# An antibody Fv against a Burkholderiales zinc-ribbon domain protein

Target, a zinc-ribbon domain containing protein from Burkholderiales: MSTLIDRTKWSDASRRSSGHYDAQATEYEGIRCQCRKCTRSFVFSAEEQKTTYEVEKRFVWYLPKYCKECIDGD

Starting Fv, with VH and VL each numbered sequentially: VH: QVQLVQSGAEVKKPGSSVKVSCKASGYTFGEYPIHWVRQAPGQGLEWIGWIFLGFDDIEYNEKFKGKATITADESTNTAYMELSSLRSEDTAVYYCARYDFVYYSMYWGQGTLVTVSS VL: DIQMTQSPSTLSASVGDRVTITCRSSQSIYSKRIINYLEWYQQKPGKAPKLLIYKTSNLQSGVPARFSGSGSGTEFTLTISSLQPDDFATYYCFQNNPNQSTFGQGTKVEVK

Predicted complex (target, then binder):
Amino acid sequence: MSTLIDRTKWSDASRRSSGHYDAQATEYEGIRCQCRKCTRSFVFSAEEQKTTYEVEKRFVWYLPKYCKECIDGD
Amino acid sequence: QVQLVQSGAEVKKPGSSVKVSCKASGYTFGEYPIHWVRQAPGQGLEWIGWIFLGFDDIEYNEKFKGKATITADESTNTAYMELSSLRSEDTAVYYCARYDFVYYSMYWGQGTLVTVSS
Amino acid sequence: DIQMTQSPSTLSASVGDRVTITCRSSQSIYSKRIINYLEWYQQKPGKAPKLLIYKTSNLQSGVPARFSGSGSGTEFTLTISSLQPDDFATYYCFQNNPNQSTFGQGTKVEVK
Repeated sequence: MSTLIDRTKWSDASRRSSGHYDAQATEYEGIRCQCRKCTRSFVFSAEEQKTTYEVEKRFVWYLPKYCKECIDGD
Repeated sequence: QVQLVQSGAEVKKPGSSVKVSCKASGYTFGEYPIHWVRQAPGQGLEWIGWIFLGFDDIEYNEKFKGKATITADESTNTAYMELSSLRSEDTAVYYCARYDFVYYSMYWGQGTLVTVSS
Repeated sequence: DIQMTQSPSTLSASVGDRVTITCRSSQSIYSKRIINYLEWYQQKPGKAPKLLIYKTSNLQSGVPARFSGSGSGTEFTLTISSLQPDDFATYYCFQNNPNQSTFGQGTKVEVK
């Protein structure tokens, strides 16, 4: 599914700090993260970013700390 | 003008705890993150952690987990950093600093000297 | 765990010299979507640090144009094109990261 960025759905802080996310981007793109528990690399997907920033209204700098296995006890 | 005013210098014995305050003014408290940083005499800067109260977000340097506790009180516009089980190695100047993600600047408190001696 | 290593630890220089300080991170974890947050600070004895450079290469307001920053990925550089008397200080790189921020160990620039 396409994950177009709708900046009007970001929190007020995120809109004021749009420079903390690529201002030229029109779509979310997966971000490689490292799990703080198991140290394995995982992807913060475009779909997860859209939910995180537009629905949950987390600050646009937010990145997940743990992979899904370590959050859910897997 | 943004100002961060920290509590005064403290002298502590090993094994005790200390709580440093950082009173903020000149902006809406909680809308910007506050970092805590320390510097031991003659040493470099060391990041302790940060609080972004508006998002209920607190992070610690792994070295300080279980040692430092960062809190804030919105009613007094004050952030706090508490260190437990003090050792002589914890002797340092402790700074709070507000990160401004709109203008990409950092506003520093004046620093609080904590001396741990037997 | 991200570590920031500066080189050199101490640098002796004269007024007019070109000074170069390097900061190397142990890994580059974040993509270009999350903007580069490498900063450079100047600190003089008894004072809080002063921000010079934000987002790798952007000069903070009021900072002289002789300061510049560059780099990407894991290697970053602060340059002072012609050292002035006011520039004898300690310099720190800082990775401003929401999950773990980290200072380099510092570079002291002292008179030769």

All structures and binding changes described here are computational predictions, not experimental observations.

## Variant 1: VH Y32L, VL Y37I/N99R

VH Tyr32, in CDR-H1, hydrogen-bonds to target Arg16. VL Tyr37 rests against target Trp61, while VL Asn99 engages the target's Leu63 backbone and Lys65. The mutations are predicted to weaken binding, so the starting design remains the baseline.

VH Leu32 loses the hydrogen bond, and VL Ile37 only grazes the tryptophan. VL Arg99 finds new backbone partners but lies near target Arg36, where like charges may repel.

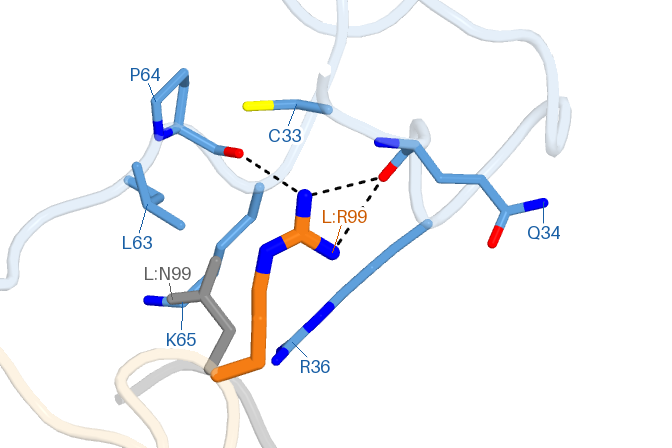
VL N99R near target Gln34, Arg36, Leu63 and Lys65, with the old side chain gray, the new one orange and target residues blue. Only one of the repeated predictions is pictured each time, with dashes for its possible hydrogen bonds; the description keeps to bonds found in a majority of the models.

## Variant 2: VH E59K/F101Q, VL Y30K

VH Glu59, in CDR-H2, forms salt bridges with target Arg36 and Lys65. VH Phe101, in CDR-H3, contacts target Ala13, Ser17 and Phe59, while VL Tyr30 has no lasting partner. This variant is expected to be a much weaker binder.

No reliable bound arrangement emerges. Reversing a charge beside basic residues and removing an aromatic ring are both plausible causes.

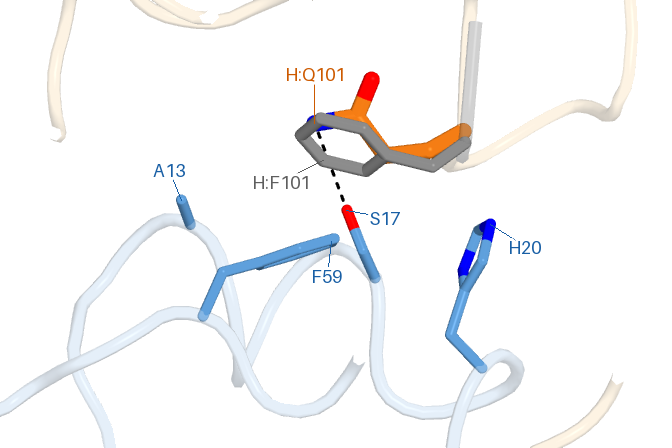
VH F101Q with target Ala13, Ser17, His20 and Phe59.

## Variant 3: VH F101L, VL R33L/I34L

Along with VH Phe101, this variant alters CDR-L1. There VL Arg33 pairs with target Asp22 and Glu29, and VL Ile34 lies against target Ile31 and Leu63. The combination is computed to be unfavorable.

VH Leu101 keeps target Phe59 and reaches Trp61. VL Leu33 shifts to target His20 and Ile31, abandoning the backbone hydrogen bond with Asp22, and VL Leu34 disengages. The loop appears to need more than hydrophobicity to stay seated.

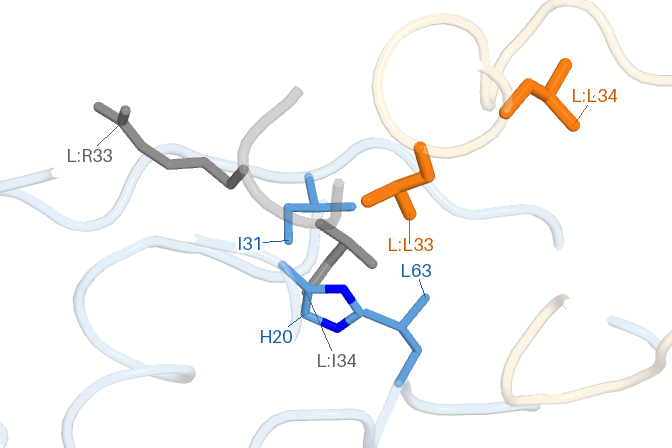
VL R33L/I34L with target His20, Ile31 and Leu63, the old binder superposed on the new pose.

## Variant 4: VH F52L/F55P/Y104F

VH Phe52 and Phe55, in CDR-H2, both touch target Phe59, and the latter also reaches target Ser11, Ala13 and Arg58. VH Tyr104 brushes target Gly19. The changes are predicted to destabilize the complex severely.

The binding mode becomes uncertain. Proline restricts the backbone and may distort CDR-H2, though its effect is not isolated.

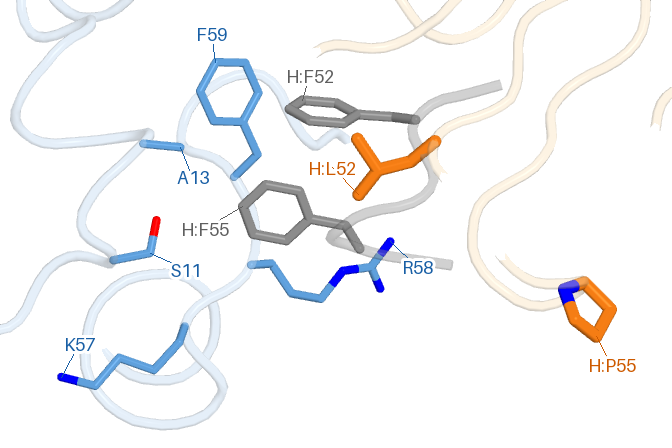
VH F52L/F55P superposed on the baseline pose, near target Ala13, Arg58 and Phe59.

## Variant 5: VH Y104K, VL I29L/N97D

VH Tyr104 skims target Gly19, VL Ile29 skims target Arg32 through Gln34, and VL Asn97 makes no persistent contact. Replacing them is expected to reduce affinity.

VL Leu29 settles against target Arg32, while the other new residues remain peripheral. Unmutated VL Arg33 loses its salt bridges, suggesting an indirect disturbance of CDR-L1.

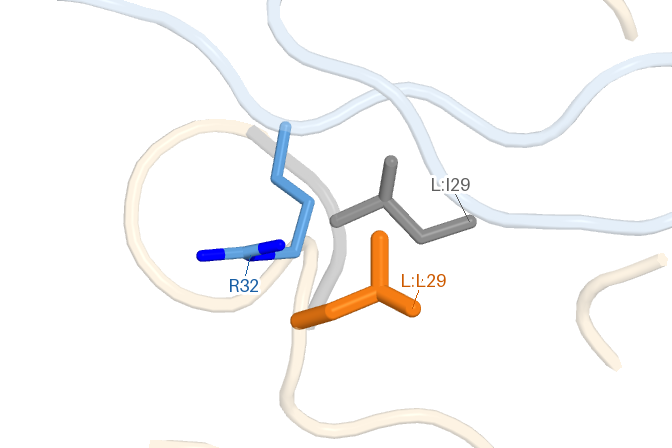
VL I29L beside target Arg32, the old binder superposed on the new pose.

## Variant 6: VH F52W, VL Y30L/I35Y

VH Phe52 contacts target Phe59, VL Tyr30 is unengaged, and VL Ile35 shares a backbone hydrogen bond with target His20. Predicted binding is essentially unchanged, and the baseline stays.

VH Trp52 keeps its partner, and VL Leu30 finds none. VL Tyr35 retains the backbone bond and spreads across target Gly19 through Asp22. These rings seem tolerated, but broader contact brings no evident net gain.

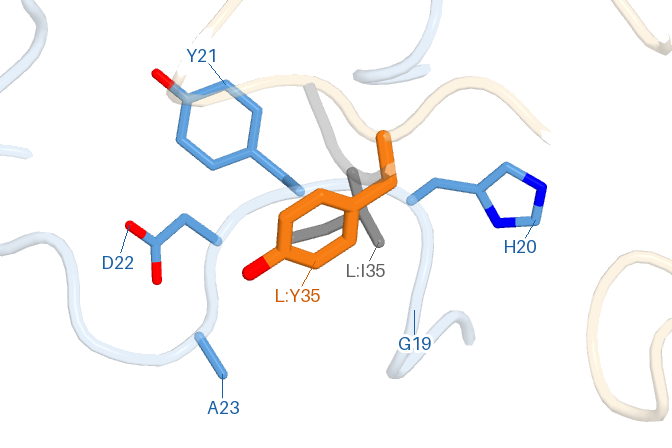
VL I35Y with target Gly19, His20, Tyr21 and Asp22.

## Variant 7: VL R33V/I34Q/N96W

VL Arg33 binds target Asp22 and Glu29, VL Ile34 touches target Ile31 and Leu63, and VL Asn96, in CDR-L3, meets target Trp61. The variant is expected to be a weaker binder.

VL Val33 retains some packing but loses the salt bridges and backbone bond. Neither VL Gln34 nor VL Trp96 holds a contact, so lost packing probably contributes.

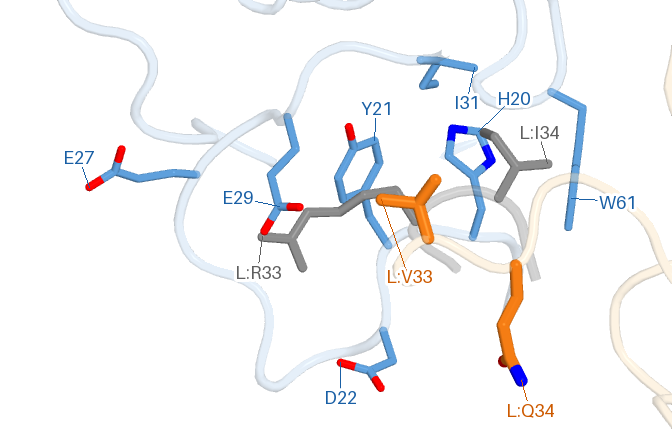
VL R33V/I34Q near target Tyr21, Asp22, Glu29 and Ile31.

## Variant 8: VH E59W/Y99A, VL P98K

VH Glu59 pairs with target Arg36 and Lys65, while VH Tyr99 and VL Pro98 both contact target Trp61. These mutations are computed to be highly unfavorable.

The complex has no dependable predicted geometry. Losing the acid while stripping the tryptophan's neighbors probably undermines electrostatics and packing together.

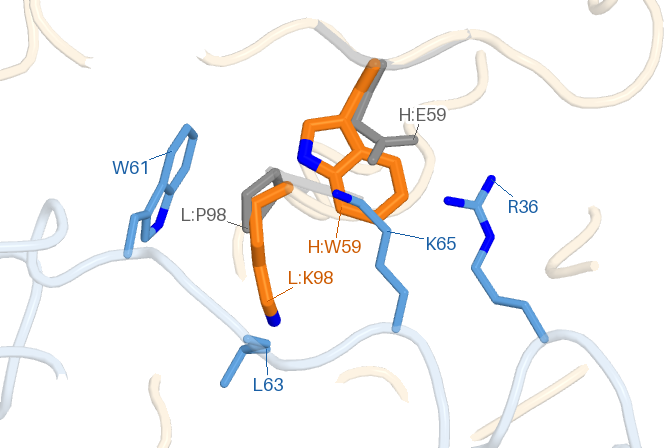
VH E59W and VL P98K superposed on the baseline pose, near target Arg36, Trp61, Leu63 and Lys65.

## Variant 9: VH F52L/F101R, VL R33H

VH Phe52 and Phe101 share target Phe59, and VL Arg33 bridges target Asp22 and Glu29. The substitutions are predicted to destabilize the complex.

VH Leu52 preserves its contact, but VH Arg101 leaves target Phe59 for Trp61. VL His33 keeps the backbone bond without the salt bridges. A charged side chain may suit the phenylalanine's nonpolar site poorly.

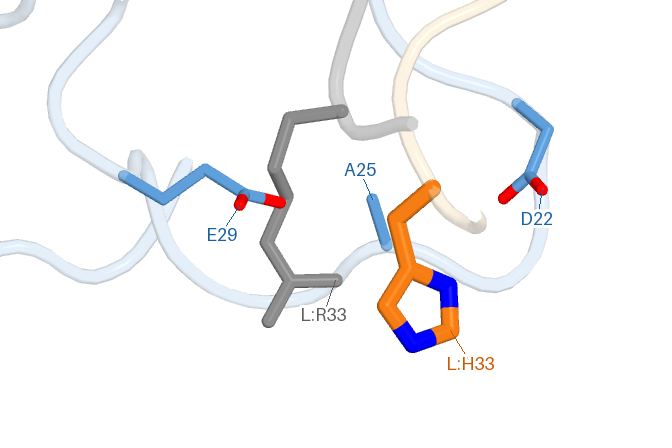
VL R33H with target Asp22, Ala25 and Glu29, the old binder superposed on the new pose.

## Variant 10: VL Y30R/Y37L/N97G

VL Tyr37, in CDR-L1, lies against target Trp61, whereas VL Tyr30 and Asn97 lack stable partners. The mutations are expected to enhance affinity, and this variant becomes the baseline.

VL Leu37 touches both target His20 and Trp61, VL Gly97 grazes the tryptophan, and VL Arg30 is unengaged. Elsewhere, VH Trp50 reaches target Trp61 and VH Asp57 pairs with target Lys65. A closer fit around the tryptophan may explain the gain.

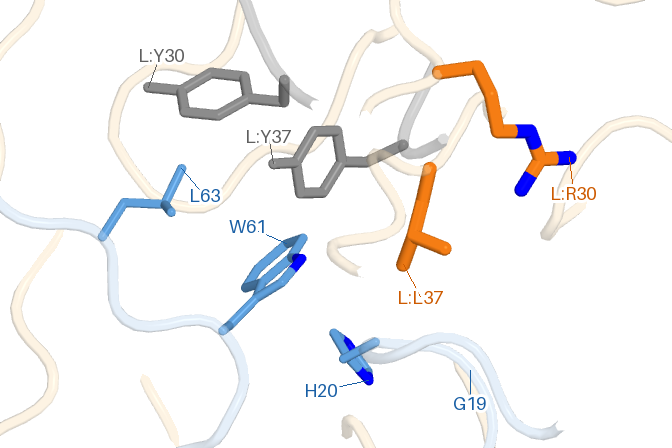
VL Y30R/Y37L near target Gly19, His20, Trp61 and Leu63.

## Variant 11: VH D57L, VL R33H/I34L

VH Asp57 now pairs with target Lys65, and VL Arg33 with target Asp22 and Glu29. VL Ile34 contacts target Tyr21, Ile31, Trp61 and Leu63. Changing all three is predicted to weaken binding sharply.

VH Leu57 cannot form a salt bridge. VL His33 hydrogen-bonds to target Glu29 and VL Leu34 keeps most of its packing, but VL Ile35 loses its backbone bond to target His20. Losses on both chains probably add up.

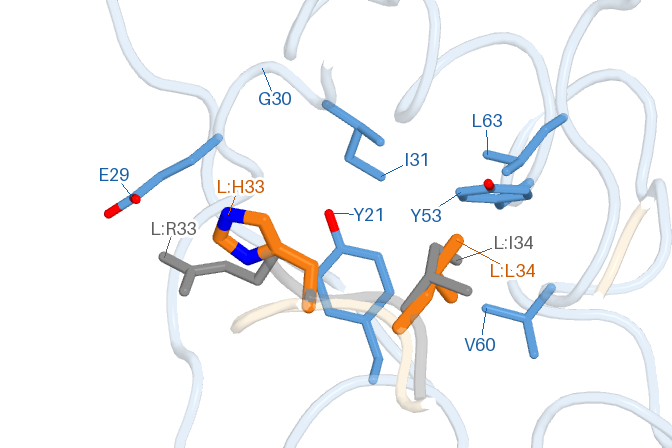
VL R33H/I34L with target Tyr21, Glu29, Ile31 and Leu63.

## Variant 12: VH P33M, VL S31Q/R33N

VH Pro33 and VL Ser31 have no regular partners. VL Arg33 makes its salt bridges and bonds to the backbone of target Asp22 and Glu27. The variant is expected to be a stronger binder and replaces the baseline.

VH Met33 reaches target Trp61, and VL Gln31 contacts the target strand at Ile31 and Arg32, bonding to its backbone. VL Asn33 preserves both backbone bonds and adds a hydrogen bond to target Tyr21. The salt bridges thus appear dispensable when other contacts compensate.

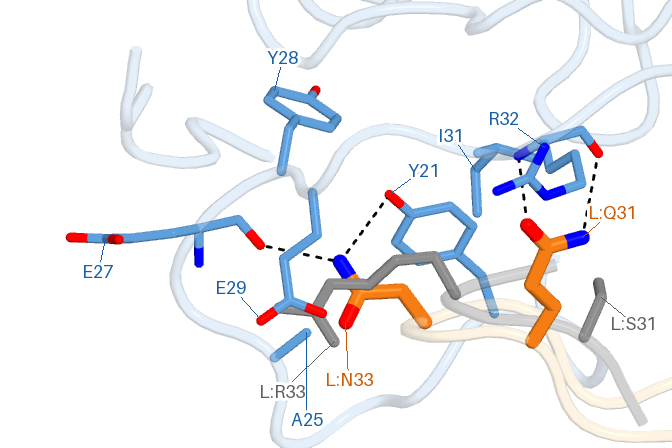
VL S31Q/R33N with target Tyr21, Glu27, Ile31 and Arg32.

## Variant 13: VH M33V/F101K, VL G97I

VH Met33 contacts target Trp61, which VL Gly97 lightly touches. VH Phe101 spans target Ser17, Phe59 and Trp61. A large reduction in affinity is expected.

VH Val33 keeps its contact, and VL Ile97 only brushes target His20. VH Lys101 leaves both aromatic partners for target Arg16 and Ser17, again suggesting that this site prefers phenylalanine.

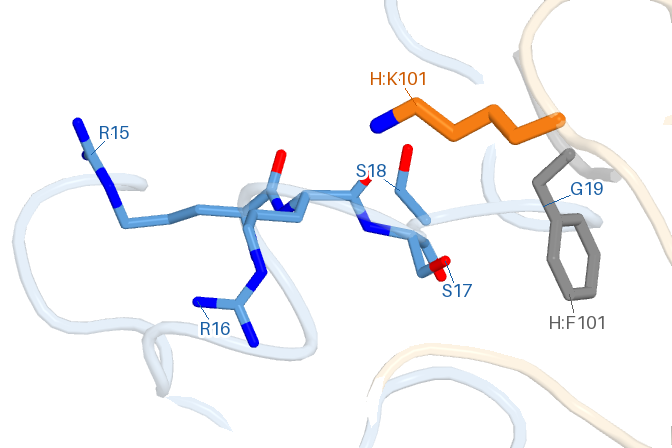
VH F101K with target Arg16 and Ser17, the old binder superposed on the new pose.

## Variant 14: VH I58E, VL K32R/N33R

VH Ile58 grazes target Lys65, VL Lys32 rests on target Glu29 and Ile31, and VL Asn33 hydrogen-bonds to target Tyr21. The set is computed to be unfavorable.

VL Arg33 regains its salt bridges but lacks the tyrosine hydrogen bond, and VL Arg32 largely withdraws. VH Glu58 makes a backbone hydrogen bond with target Lys65, while VH Glu59 loses its salt bridge to that lysine. The restored charge pairs apparently fail to offset these losses.

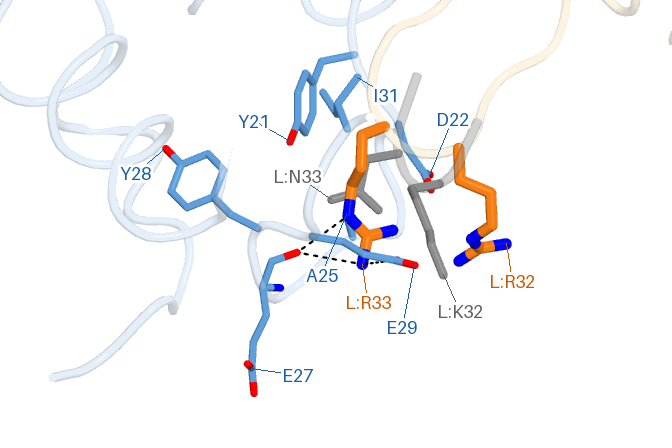
VL K32R/N33R with target Tyr21, Asp22, Glu29 and Ile31.

## Variant 15: VH F55T/I58D, VL N99Q

VH Phe55 contacts target Arg58 and Phe59, VH Ile58 grazes target Lys65, and VL Asn99 has a backbone hydrogen bond with target Arg36. The mutations are predicted to strengthen binding and are carried into the baseline.

VH Thr55 disengages, but VH Asp58 forms a salt bridge with target Arg36, and VH Asp56 gains one with target Arg58. VL Gln99 bonds to the target's Arg32 backbone and touches Leu63. Better charge matching plausibly outweighs the lost ring.

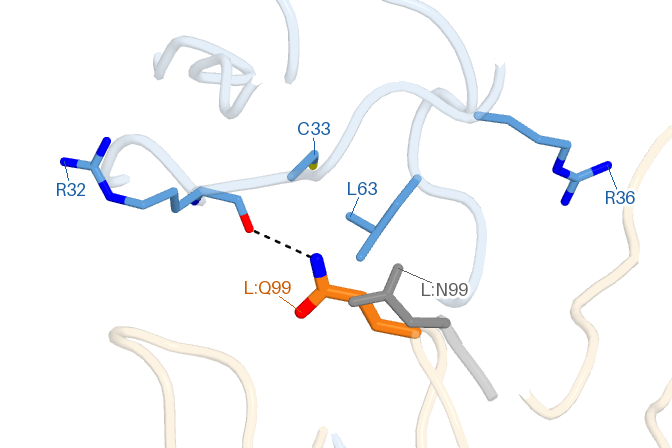
VL N99Q with target Arg32, Arg36 and Leu63.

## Variant 16: VH D57G/D58Q, VL I34R

VH Asp57 and Asp58 pair with target Lys65 and Arg36, respectively. VL Ile34 sits against target Tyr21, Ile31 and Leu63. This variant is expected to be a far weaker binder, leaving the baseline in place.

Both salt bridges disappear, as does that between VH Glu59 and target Lys65. VL Arg34 bonds to target His20 but loses Leu63. Neutralizing the acids and charging a hydrophobic site probably both cost binding.

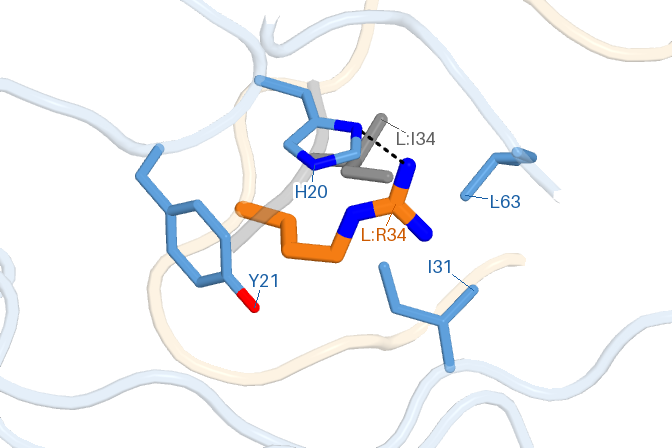
VL I34R with target His20, Tyr21, Ile31 and Leu63.

## What the predictions favor

Variant 15 is the best design, with a confidently modelled interface and much stronger predicted binding than the start. It carries VH P33M/F55T/I58D and VL Y30R/S31Q/R33N/Y37L/N97G/N99Q.

Final sequence: VH: QVQLVQSGAEVKKPGSSVKVSCKASGYTFGEYMIHWVRQAPGQGLEWIGWIFLGTDDDEYNEKFKGKATITADESTNTAYMELSSLRSEDTAVYYCARYDFVYYSMYWGQGTLVTVSS VL: DIQMTQSPSTLSASVGDRVTITCRSSQSIRQKNIINLLEWYQQKPGKAPKLLIYKTSNLQSGVPARFSGSGSGTEFTLTISSLQPDDFATYYCFQNGPQQSTFGQGTKVEVK

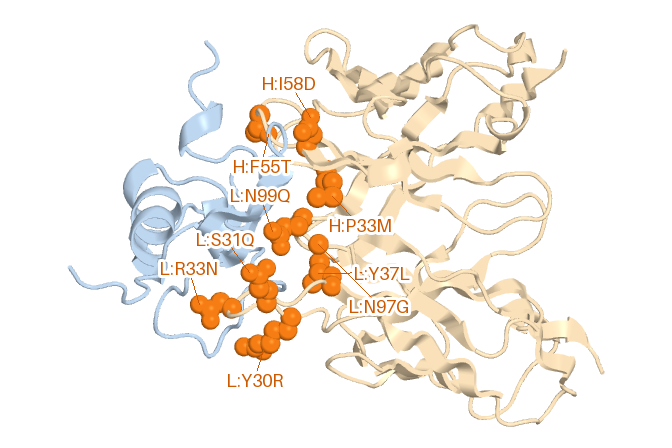
The final complex, with the target pale blue, the binder pale orange and side chains that differ from the start as orange spheres.

Because the mutations come in groups, individual preferences remain inferences. The predictions favor enclosing target Trp61 with largely nonpolar side chains: VH Met33, Trp50, Phe52 and Phe101, and VL Leu37 and Pro98. VH Phe52 and Phe101 also cover target Phe59. Nearby, they favor an acidic CDR-H2, with VH Asp56, Asp57, Asp58 and Glu59 facing target Arg58, Lys65 and Arg36.

In CDR-L1, the favored arrangement keeps backbone hydrogen bonds to target His20 and Asp22, with neutral VL Asn33 bonding to target Tyr21 and hydrophobic VL Ile34 against target Ile31 and Leu63. Glutamines at VL 31 and 99 reach the backbone of target Arg32.

The predictions argue against removing the acids at VH 57 and 59 or replacing VH Phe101 or VL Ile34, even with leucine. Every variant that does so is computed to bind more weakly.